The target is a hemerythrin-like domain-containing protein from Streptomyces sp. MP131-18, possibly just one domain of it. The site is a mostly helical surface that mixes hydrophobic and charged side chains.

Target sequence: MRPVTDQTRLREMDDAAHLVRTGLKRLRAAADVDDVQALADVLRLTHDHHDREAGVLHALAALLGTVWTRLAEIGEEHTDQAADRLMPAVFWIEDEAGDRIDRVRETLAQANGTGSTTSVDWEA

The binder is a nanobody, numbered sequentially along its chain, and it starts as: EVQLQASGGGFVQPGGSLRLSCAASGATLRVLLMGWFRQAPGKEREFVSAIRGVGREKHYYADSVKGRFTISRDNSKNTVYLQMNSLRAEDTATYYCAWGFQDPSGDQYTYWGQGTQVTVSS

Here is the predicted structure of the unmutated complex.
Amino acid sequence: MRPVTDQTRLREMDDAAHLVRTGLKRLRAAADVDDVQALADVLRLTHDHHDREAGVLHALAALLGTVWTRLAEIGEEHTDQAADRLMPAVFWIEDEAGDRIDRVRETLAQANGTGSTTSVDWEA
Amino acid sequence: EVQLQASGGGFVQPGGSLRLSCAASGATLRVLLMGWFRQAPGKEREFVSAIRGVGREKHYYADSVKGRFTISRDNSKNTVYLQMNSLRAEDTATYYCAWGFQDPSGDQYTYWGQGTQVTVSS
């Protein structure tokens, strides 16, 4: 059973998580369209290597990085093991998922920027 | 502004060795992690190795390089090294160093070096 102050803190954490999910739900609603530029804009707000700090992926990486740092600094066997397992998520979110998002944005900009009827052939 | 300079790449025969270096310069930030990634032509970038900068010192290796690569650091030179032994053709790639930092407000950043080419001829 948690102390009373822990119960208040847990409620505040739940409220914060709900706010994050609500913001993402609004972005998903904005992305439920056929407008290629709007889709590219939602992806840019998720990740843009030119402005990483403003992106949703950065916010998530920073959240996980805060947890990772605390677990590593506590330094007990179980927190140290947990930090080891968390490390890939902290340091790869922007560099793997973000890189793929940047590539998709480049593809969409190329097709959208032609202004003519063009078939886009791409390879993996 | 932090800048990372990776060096030490080159051409080597299978079974040979190379030592990569990555020196950091610029603003002083709290170092969280120092690592190496690689990317072969036509493939996705992949993790190679990292050394933890906070808490207990920990060394991480991708399964494909365990036992052959050794990561180390020299804090006096603000440099991380990757000793690569028993090199194979599949190790051919551009190797990038990347360091994770934390600023005084607690936010974190990753900076990437320009990369150094490693070519292992089969």
């Amino acid at each position: 059973m948690r102390p009373v102050t822990d119960q208040t803190r847990l409620r505040e954490m739940d409220d914060a998580a709900h706010l994050v999910r609500t913001g993402l739900k609004r972005l998903r609603a904005a992305a439920d369209v056929d407008d290629v530029q709007a889709l590219a804009d939602v992806l840019r707000l998720t990740h843009d290597h030119h402005d990483r700090e403003a992106g949703v992926l950065h916010a998530l990486a920073a959240l996980l990085g805060t947890v990772w740092t605390r677990l590593a600094e506590i330094g007990e066997e179980h927190t140290d093991q947990a930090a080891d397992r968390l490390m890939p998520a902290v340091f790869w979110i922007e560099d793997e998922a973000g890189d793929r998002i940047d590539r998709v944005r480049e593809t969409l900009a190329q097709a959208n920027g032609t202004g003519s009827t063009t078939s886009v052939d791409w390879e993996a | 502004e932090v800048q990372l300079q990776a060096s030490g790449g080159g051409f080597v025969q299978p079974g040979g060795s190379l030592r990569l270096s990555c020196a950091a310069s610029g603003a002083t930030l709290r170092v969280l992690l120092m690592g190496w990634f690689r990317q072969a032509p036509g493939k996705e970038r992949e993790f190679v190795s990292a050394i933890r900068g906070v808490g207990r010192e920990k060394h991480y290796y991708a399964d494909s390089v365990k036992g052959r690569f050794t990561i180390s650091r020299d804090n006096s030179k603000n440099t991380v090294y990757l000793q690569m032994n028993s090199l194979r053709a599949e190790d051919t790639a551009t190797y990038y160093c990347a360091w994770g930092f934390q600023d005084p407000s607690g936010d974190q950043y990753t900076y990437w070096g320009q990369g150094t080419q490693v070519t292992v001829s089969s």

All structures and binding effects here are computed, and only experiments could confirm them.

In the starting model, nanobody L32, L33, F37 and F47 cover the target's M87, F91 and W92, while nanobody R52 and K58 pair with its D80 and D84. Each mutant is compared with the parent, the best design so far.

The first mutant changes L to Y at position 32 in CDR1 and T to G at position 110 in CDR3. The leucine rests on target F91, which the threonine only grazes. The pair is predicted to be harmful and is dropped. No reliable pose emerges, so the contacts cannot say why.

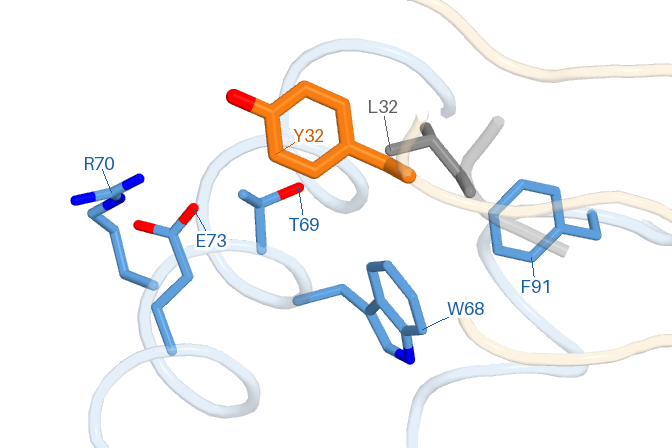
L to Y at position 32 near target W68 and F91, with the old side chain gray, the new one orange and target residues blue. In every panel, a dashed line is a polar contact in that particular model; only those that persist from model to model count as bonds in the text.

In CDR2, R to E at position 52 comes with R to S at position 56. The first arginine lies against target W68 and forms salt bridges with D80 and D84; the second touches target D80 and hydrogen-bonds to the G75 backbone. This is a poorer predicted binder. Its placement is uncertain, but an acid facing two aspartates would plausibly be repelled.

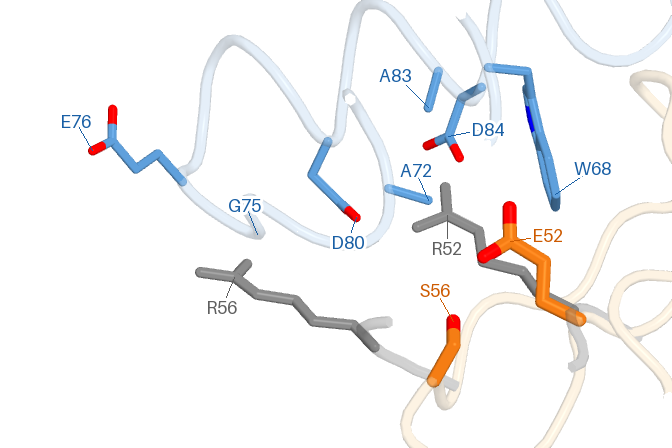
R to E at position 52 and R to S at position 56, overlaid on the parent's pose near target G75, D80 and D84.

The next mutant combines L to V at position 33, R to M at position 52 and G to I at position 55. The leucine contacts target M87 and F91, the arginine bridges the aspartates, and the glycine skims target A72 and E73. Together they are predicted to be harmful, with no dependable model of the complex. Methionine cannot form salt bridges, though any of the three could be responsible.

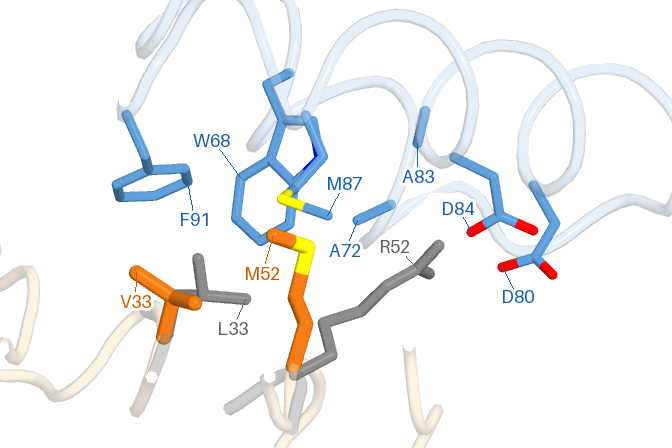
R to M at position 52 and L to V at position 33, overlaid on the parent's pose near target D80, D84, M87 and F91.

R to D at position 30, G to Y at position 55 and K to Y at position 58 alter that same glycine and two charged residues: the arginine pairs with target E73, the lysine with target D80 and D84. The result is a poorer predicted binder with an unresolved pose. Removing positive charge opposite acids is a likely cost.

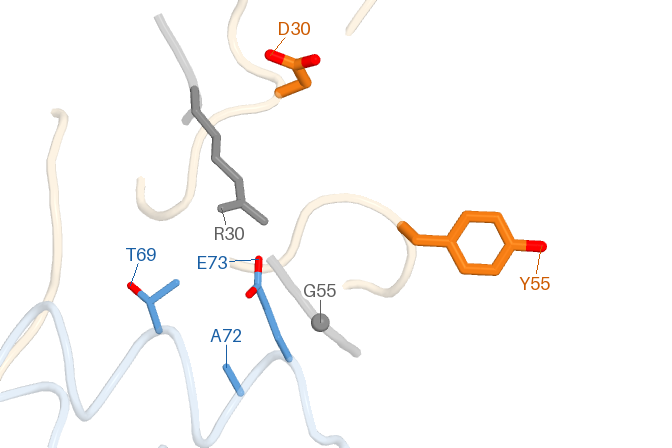
G to Y at position 55 and R to D at position 30, overlaid on the parent's pose near target T69, A72 and E73.

R to E at position 52 returns, alongside G to A at position 100, where the glycine lightly brushes target F91. The combination is predicted to be harmful. There is no trustworthy pose, but reversing the charge beside the target's aspartates is again the natural suspect.

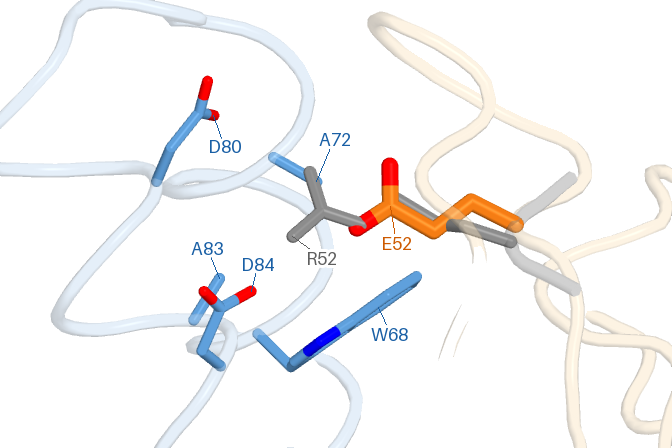
R to E at position 52, with target W68, D80 and D84.

L to F at position 32 and V to A at position 54 resize two hydrophobic residues, which sit against target F91 and W68 respectively. This mutant is a poorer predicted binder and cannot be placed with confidence. Shape may matter here as well as hydrophobicity.

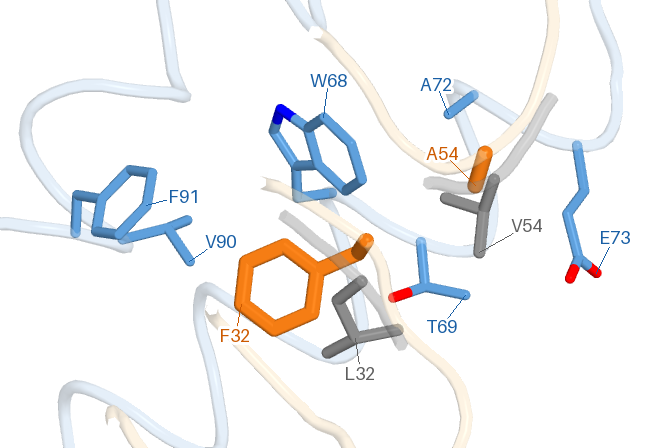
L to F at position 32 and V to A at position 54, with target W68, A72 and F91.

Next come L to D at position 32, where the leucine meets target F91, and Y to W at position 109, where the tyrosine leans on target E53. They are predicted to be harmful. No clear pose results, although burying a carboxylate beside an aromatic ring could be costly.

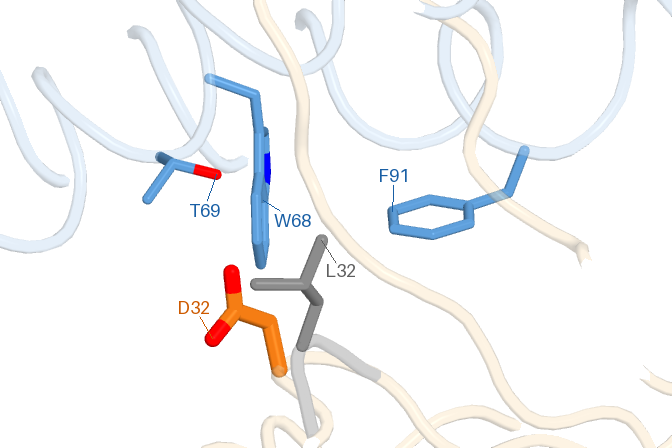
L to D at position 32, overlaid on the parent's pose near target W68, T69 and F91.

Another mutant carries L to N at position 32, K to E at position 58 and T to S at position 110. On the target, the leucine touches F91, the lysine pairs with D80 and D84, and the threonine just reaches R52, F91 and D95. It is a poorer predicted binder, so the starting design remains the parent. Without a settled pose, repulsion between the new glutamate and the aspartates is only a reasonable guess.

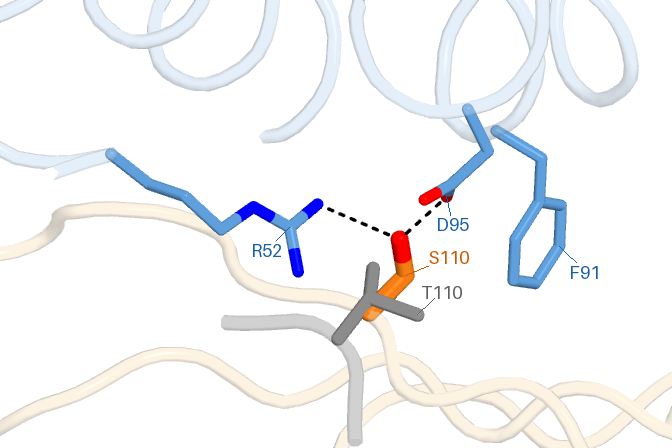
T to S at position 110, with target R52, F91 and D95.

K to R at position 58 and Y to T at position 109 replace the lysine facing the target's aspartates and the tyrosine on its E53. The pair is predicted to be helpful, and this mutant becomes the parent. The arginine keeps both salt bridges and also presses against target D80, while the threonine grazes target H58. Nearby, nanobody D107 settles against H58, and nanobody Q108 and T110 hydrogen-bond to the backbone of target V90 and F91. The gain may come from arginine's broader charged group, from a smaller residue letting CDR3 shift, or both.

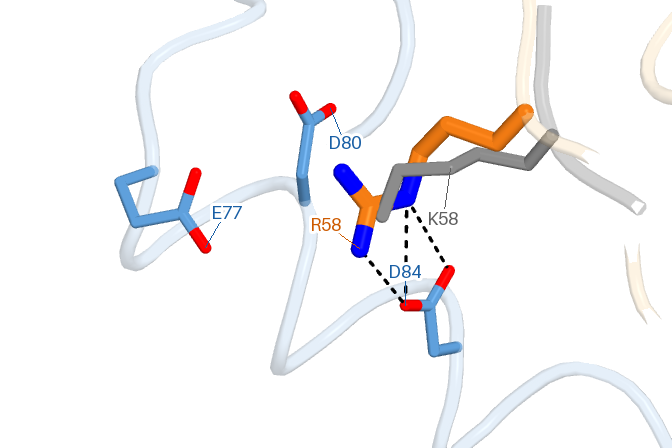
K to R at position 58, with target E77, D80 and D84.

On this parent, R to V at position 52, R to Y at position 56 and R to K at position 58 change three arginines that between them pair with target E77, D80 and D84. The mutant is a far poorer predicted binder, with no reliable pose. Lysine keeps its charge, so losing the other two charges is the likelier cause.

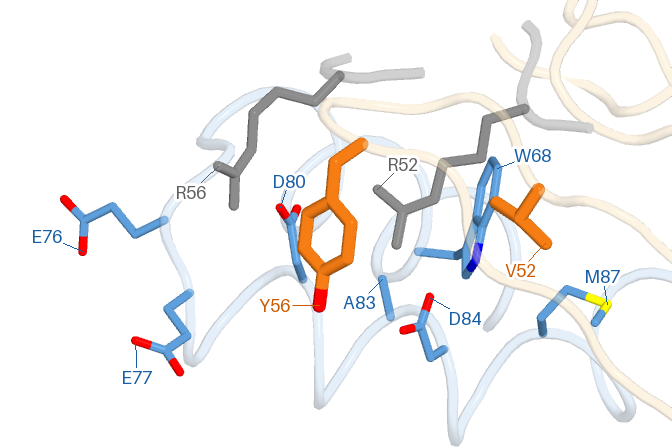
R to V at position 52 and R to Y at position 56, with target W68, E77, D80 and D84.

L to R at position 33 is tried with R to M at position 52 and Q to W at position 108. The leucine now touches target M87, F91 and W92, the arginine holds the aspartates, and the glutamine bonds to the backbone of target V90. The set is predicted to be very harmful. The pose is uncertain, but adding charge at a hydrophobic patch while removing it at an acidic one probably suits neither.

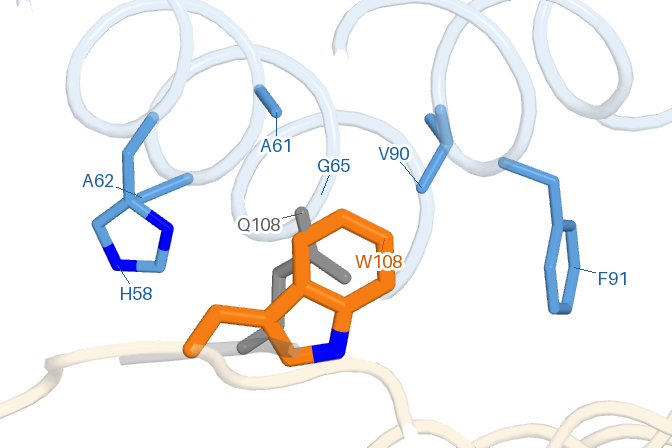
Q to W at position 108, with target A61, G65, V90 and F91.

G to N at position 53, R to K at position 58 and G to R at position 100 follow. The first glycine has no stable target contact, the arginine bridges target D80 and D84, and the second glycine scarcely reaches target F91. This is a far better predicted binder and becomes the parent. The new arginine lies against target V90 and F91 and hydrogen-bonds to the backbone of A61 and V90. The restored lysine keeps both salt bridges, and the asparagine finds no steady partner. Nanobody F37 and A50 gain contact with target F91 as L32 leaves it, and nanobody R56 loses its salt bridge to target E77. Filling space at position 100 seems the best explanation, though no mutant isolates it.

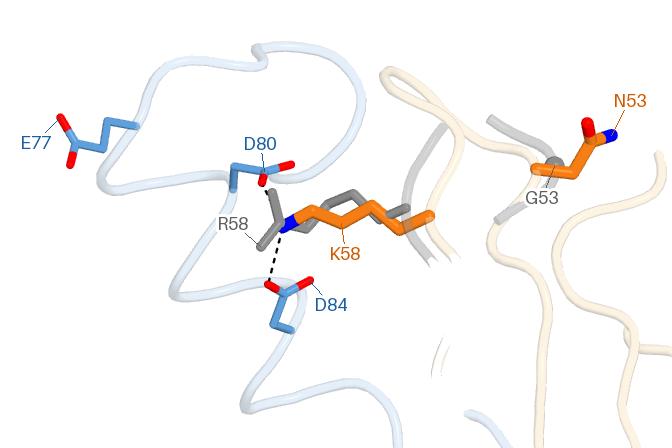
R to K at position 58 and G to N at position 53, with target E77, D80 and D84.

G to L at position 55 and T to H at position 109 enlarge two lightly engaged residues, the glycine near target A72 and E73, the threonine near target R52, E53 and H58. The pair is predicted to be harmful. The histidine gains a hydrogen bond to target R52, but the leucine adds little, nanobody R100 loses its bond to target A61, and nanobody E44 approaches the like-charged target E96. The added bulk may nudge the interface out of place.

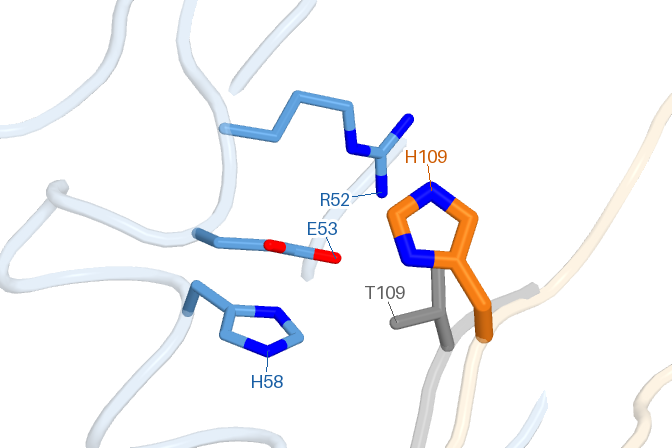
T to H at position 109, with target R52, E53 and H58.

R to S at position 30 and A to P at position 50 replace an arginine paired with target E73 and an alanine against target F91. They make a poorer predicted binder. The serine has no lasting contact, the proline only brushes target M87, and nanobody R45 loses its salt bridge to target D99. Lost charge pairing and looser packing around target F91 may both contribute.

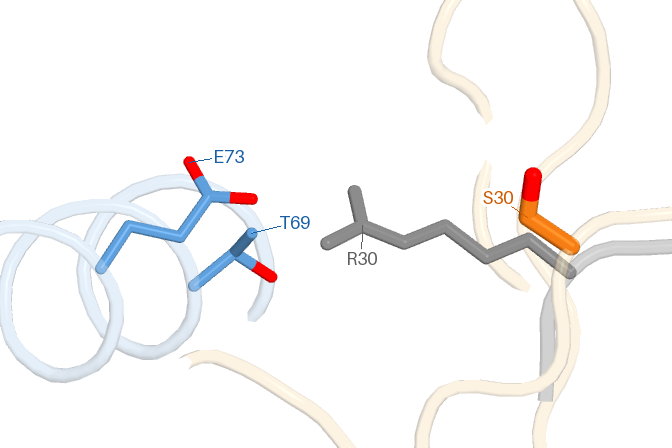
R to S at position 30, with target T69 and E73.

L to Y at position 33, G to A at position 55 and R to Q at position 100 arrive together. On the target, the leucine covers W68, M87 and F91, the glycine skims A72 and E73, and the arginine engages A61, V90 and F91. The replacements are predicted to be very harmful. The tyrosine retains target M87 and F91 and the alanine meets A72, but the glutamine makes only faint contact, and nanobody F37 and F47 come off target W92. Glutamine may be too short to stand in for arginine, and tyrosine may crowd the patch.

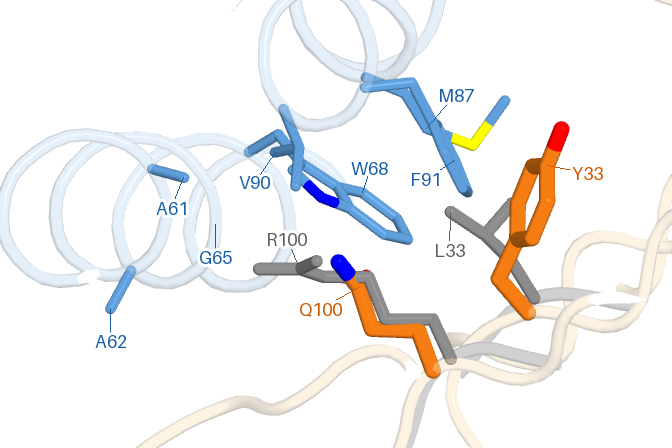
R to Q at position 100 and L to Y at position 33, with target A61, W68, M87, V90 and F91.

The best design overall carries G to N at position 53, G to R at position 100 and Y to T at position 109, with position 58 back to lysine. It is a far better predicted binder than the start, with a confidently modelled interface.

Final sequence: EVQLQASGGGFVQPGGSLRLSCAASGATLRVLLMGWFRQAPGKEREFVSAIRNVGREKHYYADSVKGRFTISRDNSKNTVYLQMNSLRAEDTATYYCAWRFQDPSGDQTTYWGQGTQVTVSS

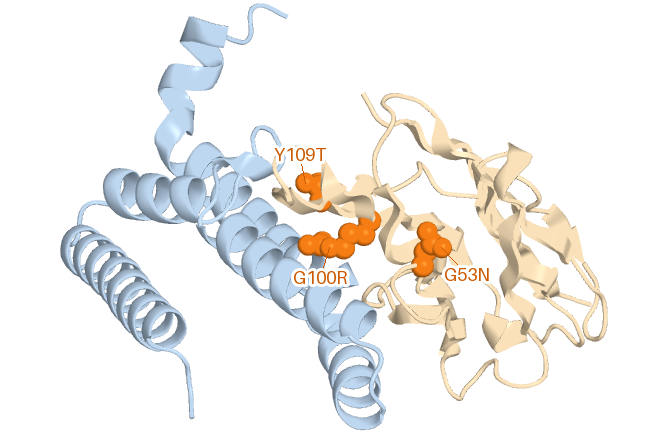
The final complex, with the target pale blue, the nanobody pale orange and side chains that differ from the start as orange spheres.

The predictions favor a binder that covers the target's W68, M87, F91 and W92 with well-fitted hydrophobic side chains, here L32, L33, F37, F47, A50, V54 and W112. They favor positive charge at binder positions 52, 56 and 58, facing the target's D80 and D84 patch, and at position 30, facing its E73. In CDR3, the preferred combination is a long arginine at position 100, reaching the target's backbone, with a small threonine at position 109.

Because every mutant carries several replacements, lessons about single positions remain inferences. Still, the predictions argue against neutralizing or reversing those positive charges, putting polar or aromatic residues in place of the leucines at positions 32 and 33, and adding bulk at position 55.